Biochemist: The target is a DUF4352 domain-containing protein from Flavobacterium: MYNSVFFHTVLLFLGAISGQLSTQLQSDIATAKTTLNPQVLEIKKQITGGGTIDLIDATTNRIDGICSFDKNILQTGRAFVLDQISIGYAKDAATGKEGSLKYNIAAPAPLLNALFIINQNGREVLRMPVADLHNIAAGQNVNDQYTQLKSLCYLVDDKSITLQLKFAPGVVMDDTTDKHYVYLRLNGLQTSIKAS

The starting nanobody, numbered sequentially like the target, is: QLQLVESGGGLVQAGGSMRLSCAASGTSDFLIVGWHRQAPGKQRELVAKIILGITIYDDSVKGRFTISRDNTKNTVYLQMNSLKVEDTAVYYCAAILNENPRGEYWGQGTQVTVSS

A model of the two together, with the target as the first chain:
């Protein structure tokens, strides 16, 4: 169900930043050929225990239930405006468990102290500690897992995106036996072209 | 909790001018702030708003109305010139905060009556 206030807010926001969108999307917004849809862009990914980790890149494939991104770009006409982020954590002895874990356990301190950083085309979209985005509690539902951002964030179409976890220099996770998994969710509205 | 209080409304003759004020209590980190109006028997409609330094006006008021914001006084203004009988309505201040883009705050409204 759409929140009508949020829908109109995002429409006006897109209008205000339209000069940063692709030429095609600018035209589609100006001529009312776009619609907005609720969307959670998600990534479930096995990660290494330290360093700088890219959650997506040019080889990333969309896999339903695991990863919403195809490569590291939003397709033309598919800009995304978000106000909420969640980072979940899981671990398991085996690789390949992205789609089968609950992501409901506390992240280890090295990961909590890491930064989550979004960049696009030379613009730093967001830089926050993972600890601010990792919300868990017994009995917590999905809505309680999101952090409400202090401002709207946006990802334009057609430009490369980096989504990074950056551990402090020399800091690694202690557990080297189990595999570490993260679950990133970006909650917002995504543009699409109306059928005409 | 944010509270918006409108003032400045009243009776004015056609062709006249009036300035509405909207004082905000509490934090005022606005994503969007502006004015709407509702004439008797009509739906509430946009008059003017500010987002990211850009002003947006309904076509019916362009050239006659000016929205402005004084960040030091935490106040938003609507200067209304060349008023017409058709401008008669209850005028509402409305805001959306950066930290709560899913919620909308409204003032109580102030009556503007334009007599011919």

Structural biologist: All the structures and binding outcomes here are computed, not measured.

Biochemist: What does I51→Y + N98→H + P101→H + R102→Y do to the nanobody?

Structural biologist: In CDR2, I51 rests on the target's helical L12, F13 and A16. In CDR3, N98 meets target S151, P101 sits against target F6, D83 and L152, and R102 touches F6 and forms a salt bridge with D83. Predicted binding is much weaker, with no reliable placement. Crowding or losing the charge pair may contribute, but the replacements can't be separated.

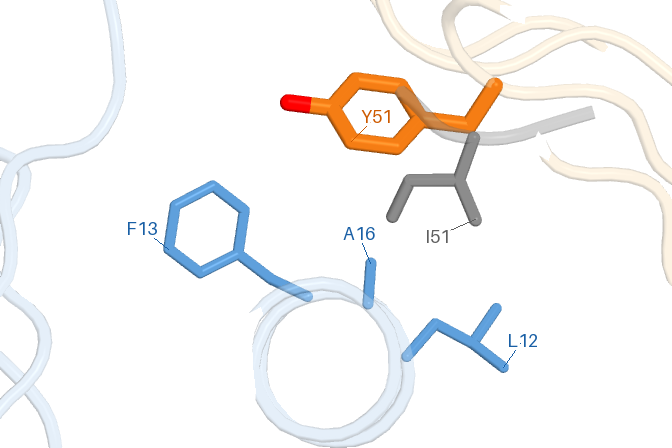
I51→Y is overlaid on the earlier pose, with the old side chain gray, the new one orange and target L12, F13 and A16 blue. Only one of the repeated predictions is pictured each time, with dashes for its possible hydrogen bonds; the text follows the consensus of the predictions, so the two can differ.

Biochemist: What about I51→Y + L52→M + I96→S + E99→Y?

Structural biologist: I51 and L52 share target F13 and A16, I96 contacts target T9, and E99 grazes the target's Q148–K150 loop. The calculation strongly disfavors this variant and settles on no pose. Tyrosine at 51 is a recurring suspect, though not isolated.

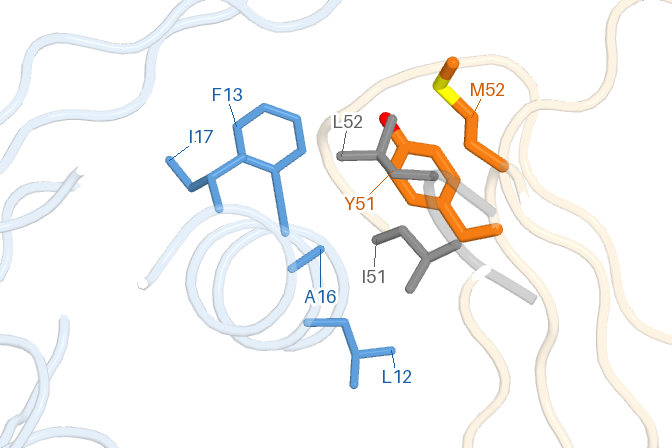
I51→Y + L52→M is overlaid on the earlier pose beside target L12, F13, A16 and I17.

Biochemist: And G103→Y alone?

Structural biologist: This CDR3 glycine only brushes target V5. Predicted affinity falls sharply, leaving no dependable pose. So faint a contact doesn't explain the drop.

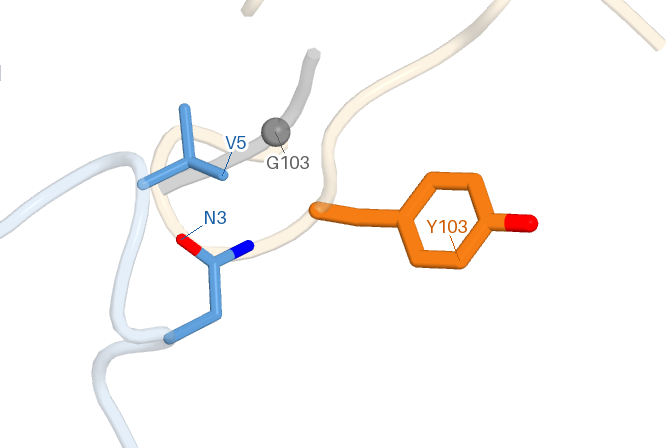
G103→Y is shown with target N3 and V5.

Biochemist: How does N98→Q fare?

Structural biologist: N98 lies against S151 in a target loop. The variant is expected to be a much weaker binder, and its placement is uncertain. Glutamine keeps the amide but adds a methylene, so length may be the difficulty.

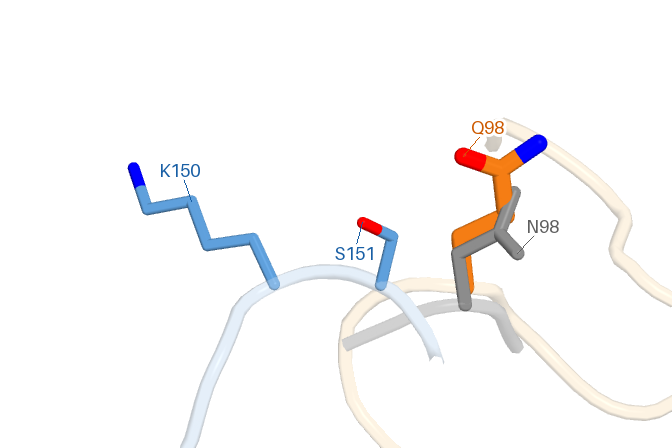
N98→Q appears beside target K150 and S151.

Biochemist: What happens with E99→D?

Structural biologist: E99 skims target Q148, L149 and K150. Predicted affinity rises, and this becomes the working design. D99 nestles against K150, and their backbones share a hydrogen bond. The charge is unchanged, so the shorter side chain probably lets the two loops approach more closely.

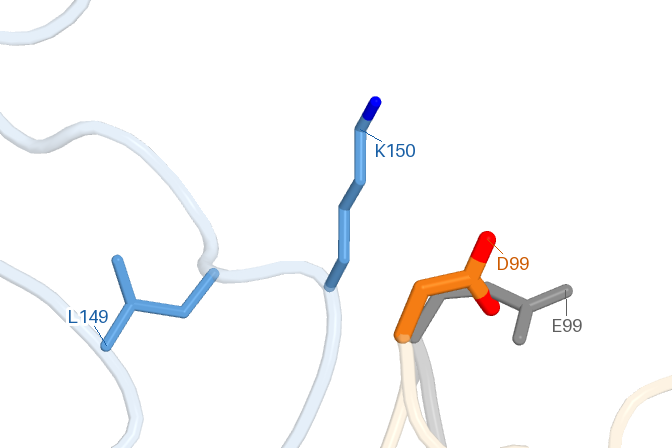
E99→D is drawn with target L149 and K150.

Biochemist: And I54→K on that background?

Structural biologist: I54, in CDR2, touches target A16. Predicted binding is stronger, so K54 joins the working design. It keeps that contact and adds a hydrogen bond to the A16 backbone. Lysine plausibly suits the spot by combining a hydrocarbon stem for packing with a polar tip.

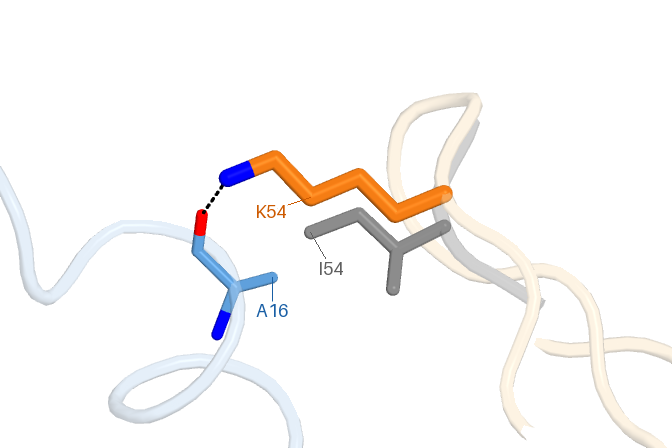
I54→K is shown next to target A16.

Biochemist: What does I56→F do?

Structural biologist: I56, also in CDR2, hardly reaches target L12. Predicted affinity is lower, so isoleucine stays. The ring finds no lasting target contact in this variant, perhaps adding bulk without burying useful surface.

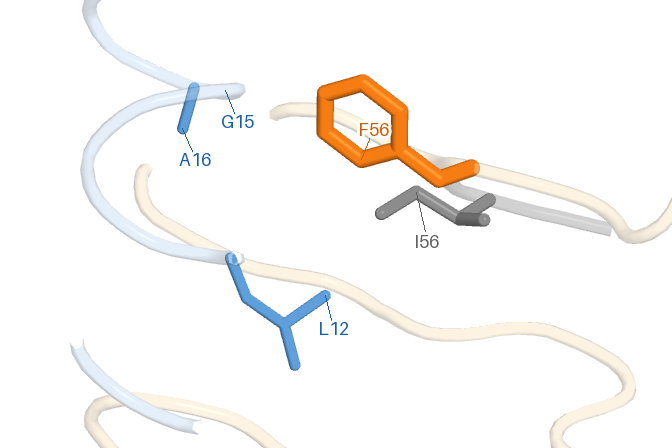
I56→F appears with target L12, G15 and A16.

Biochemist: How about L52→M + K54→I + I96→Y + R102→W?

Structural biologist: L52 covers target F13 and A16, K54 bonds to A16, and I96 meets target T9. R102 touches target F6, pairs with target D83 and has a backbone hydrogen bond with target N3. Predicted binding is far weaker than for the working design, and no credible pose emerges. Removing the lysine tip and the salt bridge could both hurt, as could the larger rings.

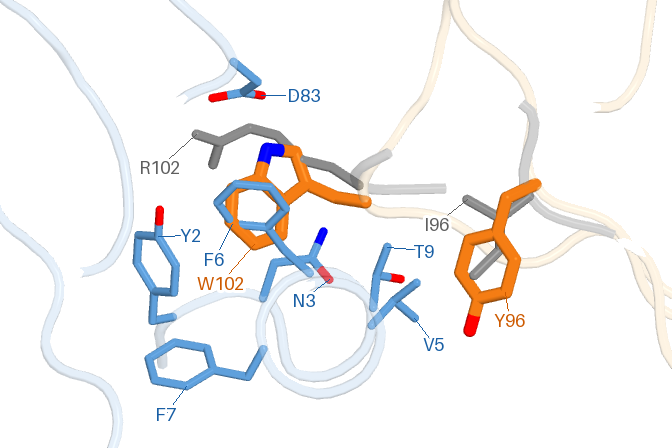
R102→W + I96→Y is overlaid on the earlier pose near target Y2, N3, V5, F6, F7, T9 and D83.

Biochemist: And S28→F + L52→P + I56→L + N98→R?

Structural biologist: S28, in CDR1, has no consistent partner. L52 lies on target F13 and A16, I56 grazes target L12, and N98 meets target S151. This combination is heavily disfavored by the calculation, with no trustworthy structure. Proline may strip away helix packing and arginine may be too long, but neither can be singled out.

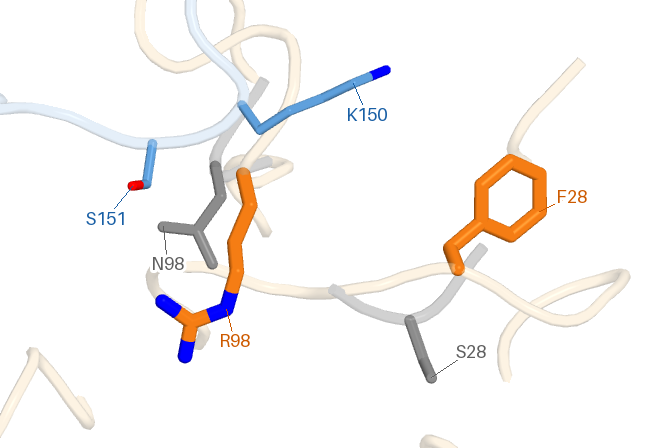
N98→R + S28→F is overlaid on the earlier pose with target K150 and S151.

Biochemist: What about P101→L by itself?

Structural biologist: P101 fits among target F6, D83 and L152. Predicted affinity falls steeply, and the binding arrangement is unresolved. Leucine is also hydrophobic, so proline's compact shape or its restraint of the backbone probably matters.

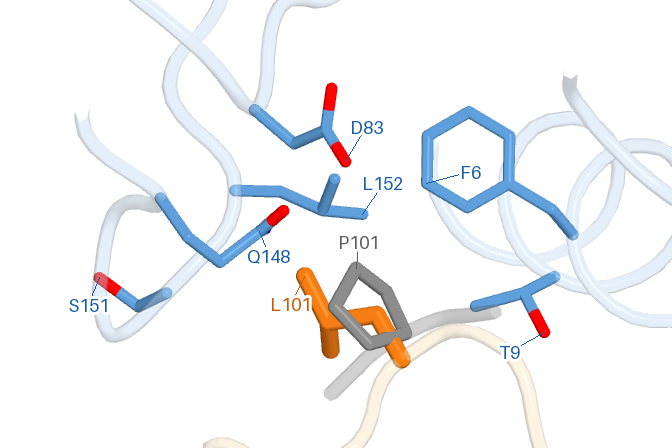
P101→L is shown among target F6, T9, D83, Q148, S151 and L152.

Biochemist: How does G103→Y behave with D99 and K54 present?

Structural biologist: The glycine still just brushes target V5. Predicted affinity is essentially unchanged, and the working design keeps glycine. Tyrosine likewise only skims V5, while binder P101 gains a backbone hydrogen bond to target T9. The cost of this replacement apparently depends on the surrounding sequence.

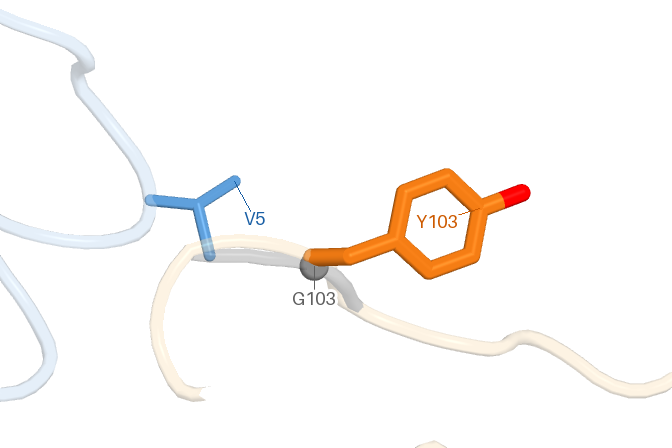
G103→Y is drawn beside target V5.

Biochemist: What comes of S28→F + I56→L + N98→Q + D99→E?

Structural biologist: S28 has no stable contact, I56 skims target L12, and N98 and D99 rest on target S151 and K150 respectively. The variant is expected to be a weaker binder. F28, L56 and Q98 behave much like their predecessors, but E99 only grazes target Q148–K150. That loosening fits the earlier preference for aspartate, although Q98 may contribute too.

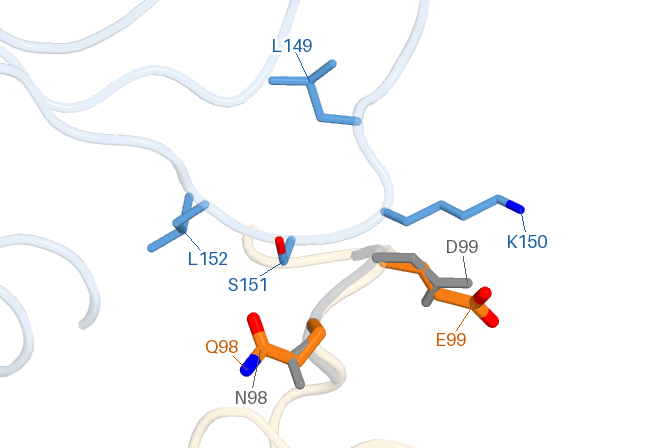
N98→Q + D99→E appears with target L149, K150, S151 and L152.

Biochemist: And S28→F + V33→M + I56→F + G103→Y?

Structural biologist: In CDR1, neither S28 nor V33 steadily engages the target, while I56 and G103 lightly touch target L12 and V5 respectively. The calculation favors this variant, and all four replacements enter the working design. F56 now lies against target L12 and G15, Y103 still skims V5, and F28 and M33 have no persistent partners. Binder P101 gains the backbone hydrogen bond to target T9, while binder L31 and I96 lose their packing there. The ring's fit on the helix may help, but F56 alone is disfavored, so the benefit seems to depend on the combination.

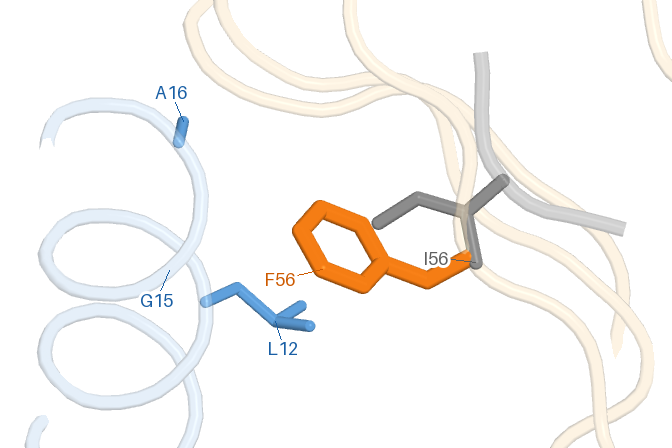
I56→F is shown with target L12, G15 and A16.

Biochemist: What does L52→P do on its own?

Structural biologist: L52 spans target F13 and A16. Predicted binding is much weaker. Proline loses F13 and scarcely reaches A16. Its binder neighbors shift: I51 picks up A16, K54 moves its hydrogen bond from A16 to target G15 and packs there, and F56 loses G15. Leucine's reach probably seats this stretch of CDR2 on the helix.

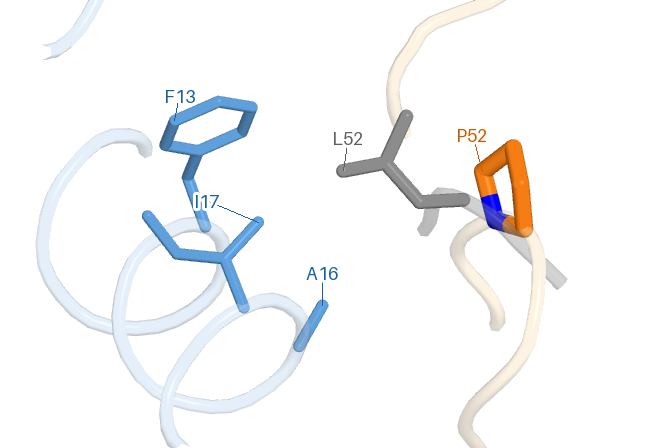
L52→P appears beside target F13, A16 and I17.

Biochemist: And P101→L in the current working design?

Structural biologist: P101 contacts target F6, D83 and L152 and has its backbone bond to target T9. Predicted affinity is lower. Leucine retains F6 and L152 but loses D83 and that bond. Binder I51 gains target A16 and binder R102 bonds to target Q148, but K54 loses its A16 bond, and binder D99 and E104 stop packing against target K150 and V5. Proline may hold CDR3 in a shape that supports the wider interface.

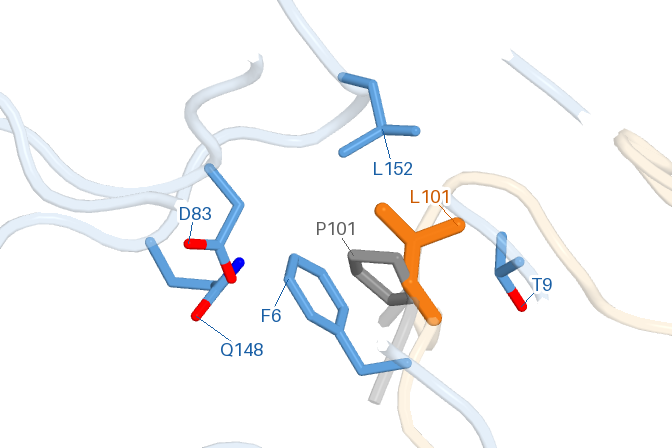
P101→L is drawn with target F6, T9, D83, Q148 and L152.

Biochemist: What about N98→S?

Structural biologist: N98 leans on target S151. Predicted binding stays about the same, and asparagine is retained. Serine makes the same contact, suggesting that a short polar side chain is enough here.

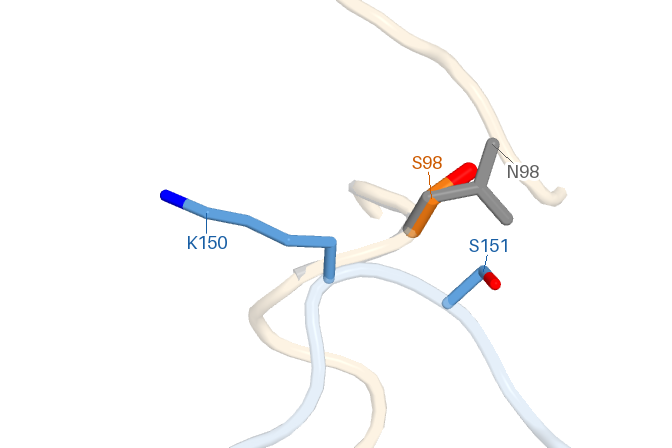
N98→S is shown near target K150 and S151.

Biochemist: How does P101→W fare?

Structural biologist: Proline again starts against target F6, D83 and L152, bonded to T9. Predicted affinity is far lower. Tryptophan keeps those packing partners, spreads across target L149, K150 and S151, and hydrogen-bonds to D83. However, the T9 bond disappears, and binder L31, N98 and D99 lose their packing against L152, S151 and K150 respectively. The large ring seems to gain its contacts by displacing its neighbors.

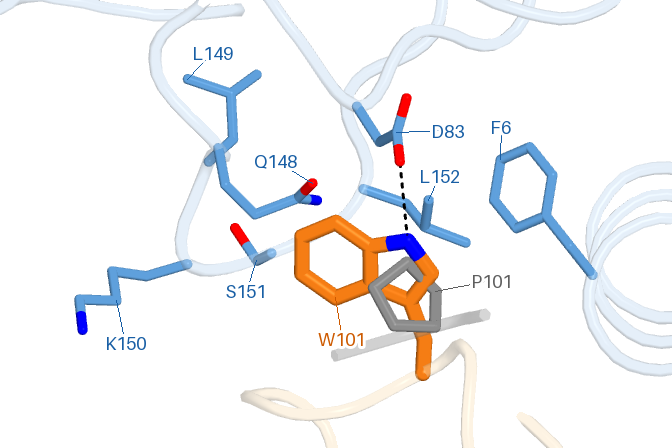
P101→W appears among target F6, D83, Q148, L149, K150, S151 and L152.

Biochemist: Which design comes out best overall?

Structural biologist: The one carrying S28→F + V33→M + I54→K + I56→F + E99→D + G103→Y. Its interface is modelled with confidence, and it is expected to be a much stronger binder than the start: QLQLVESGGGLVQAGGSMRLSCAASGTFDFLIMGWHRQAPGKQRELVAKIILGKTFYDDSVKGRFTISRDNTKNTVYLQMNSLKVEDTAVYYCAAILNDNPRYEYWGQGTQVTVSS

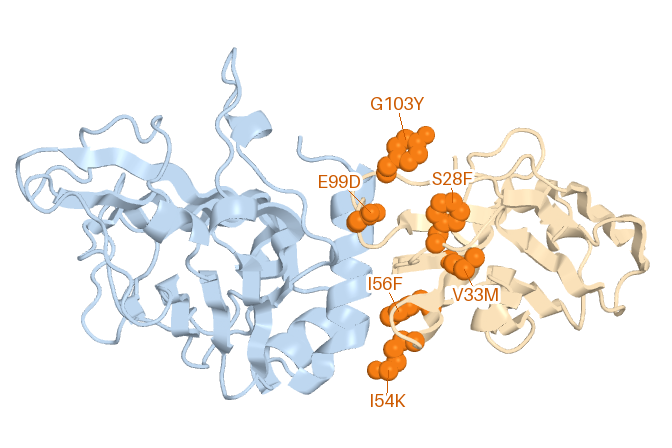
The whole final complex is shown with the target pale blue, the binder pale orange and side chains differing from the start as orange spheres.

Biochemist: So what does this target want from a binder?

Structural biologist: The predictions favor hydrophobic cover for the target's helical surface from T9 to A16, supplied by binder I32, K49, I51, L52 and F56. Leucine suits 52, and lysine at 54 adds a hydrogen bond to the helix backbone. Phenylalanine at 56 is favored only in combination, here with F28, M33 and Y103.

In CDR3, they favor compact residues against the target's K150–L152 loop: asparagine or serine at 98, aspartate at 99 and proline at 101, with CDR1's L31 alongside. Binder R102 pairs with target D83 and engages target Y2, N3 and F6, while binder E104 covers target V5.

They disfavor proline at 52, longer side chains at 98 and 99, and leucine or tryptophan at 101. Aromatic replacements at 51 and 102 also look risky, though they appear only alongside other changes.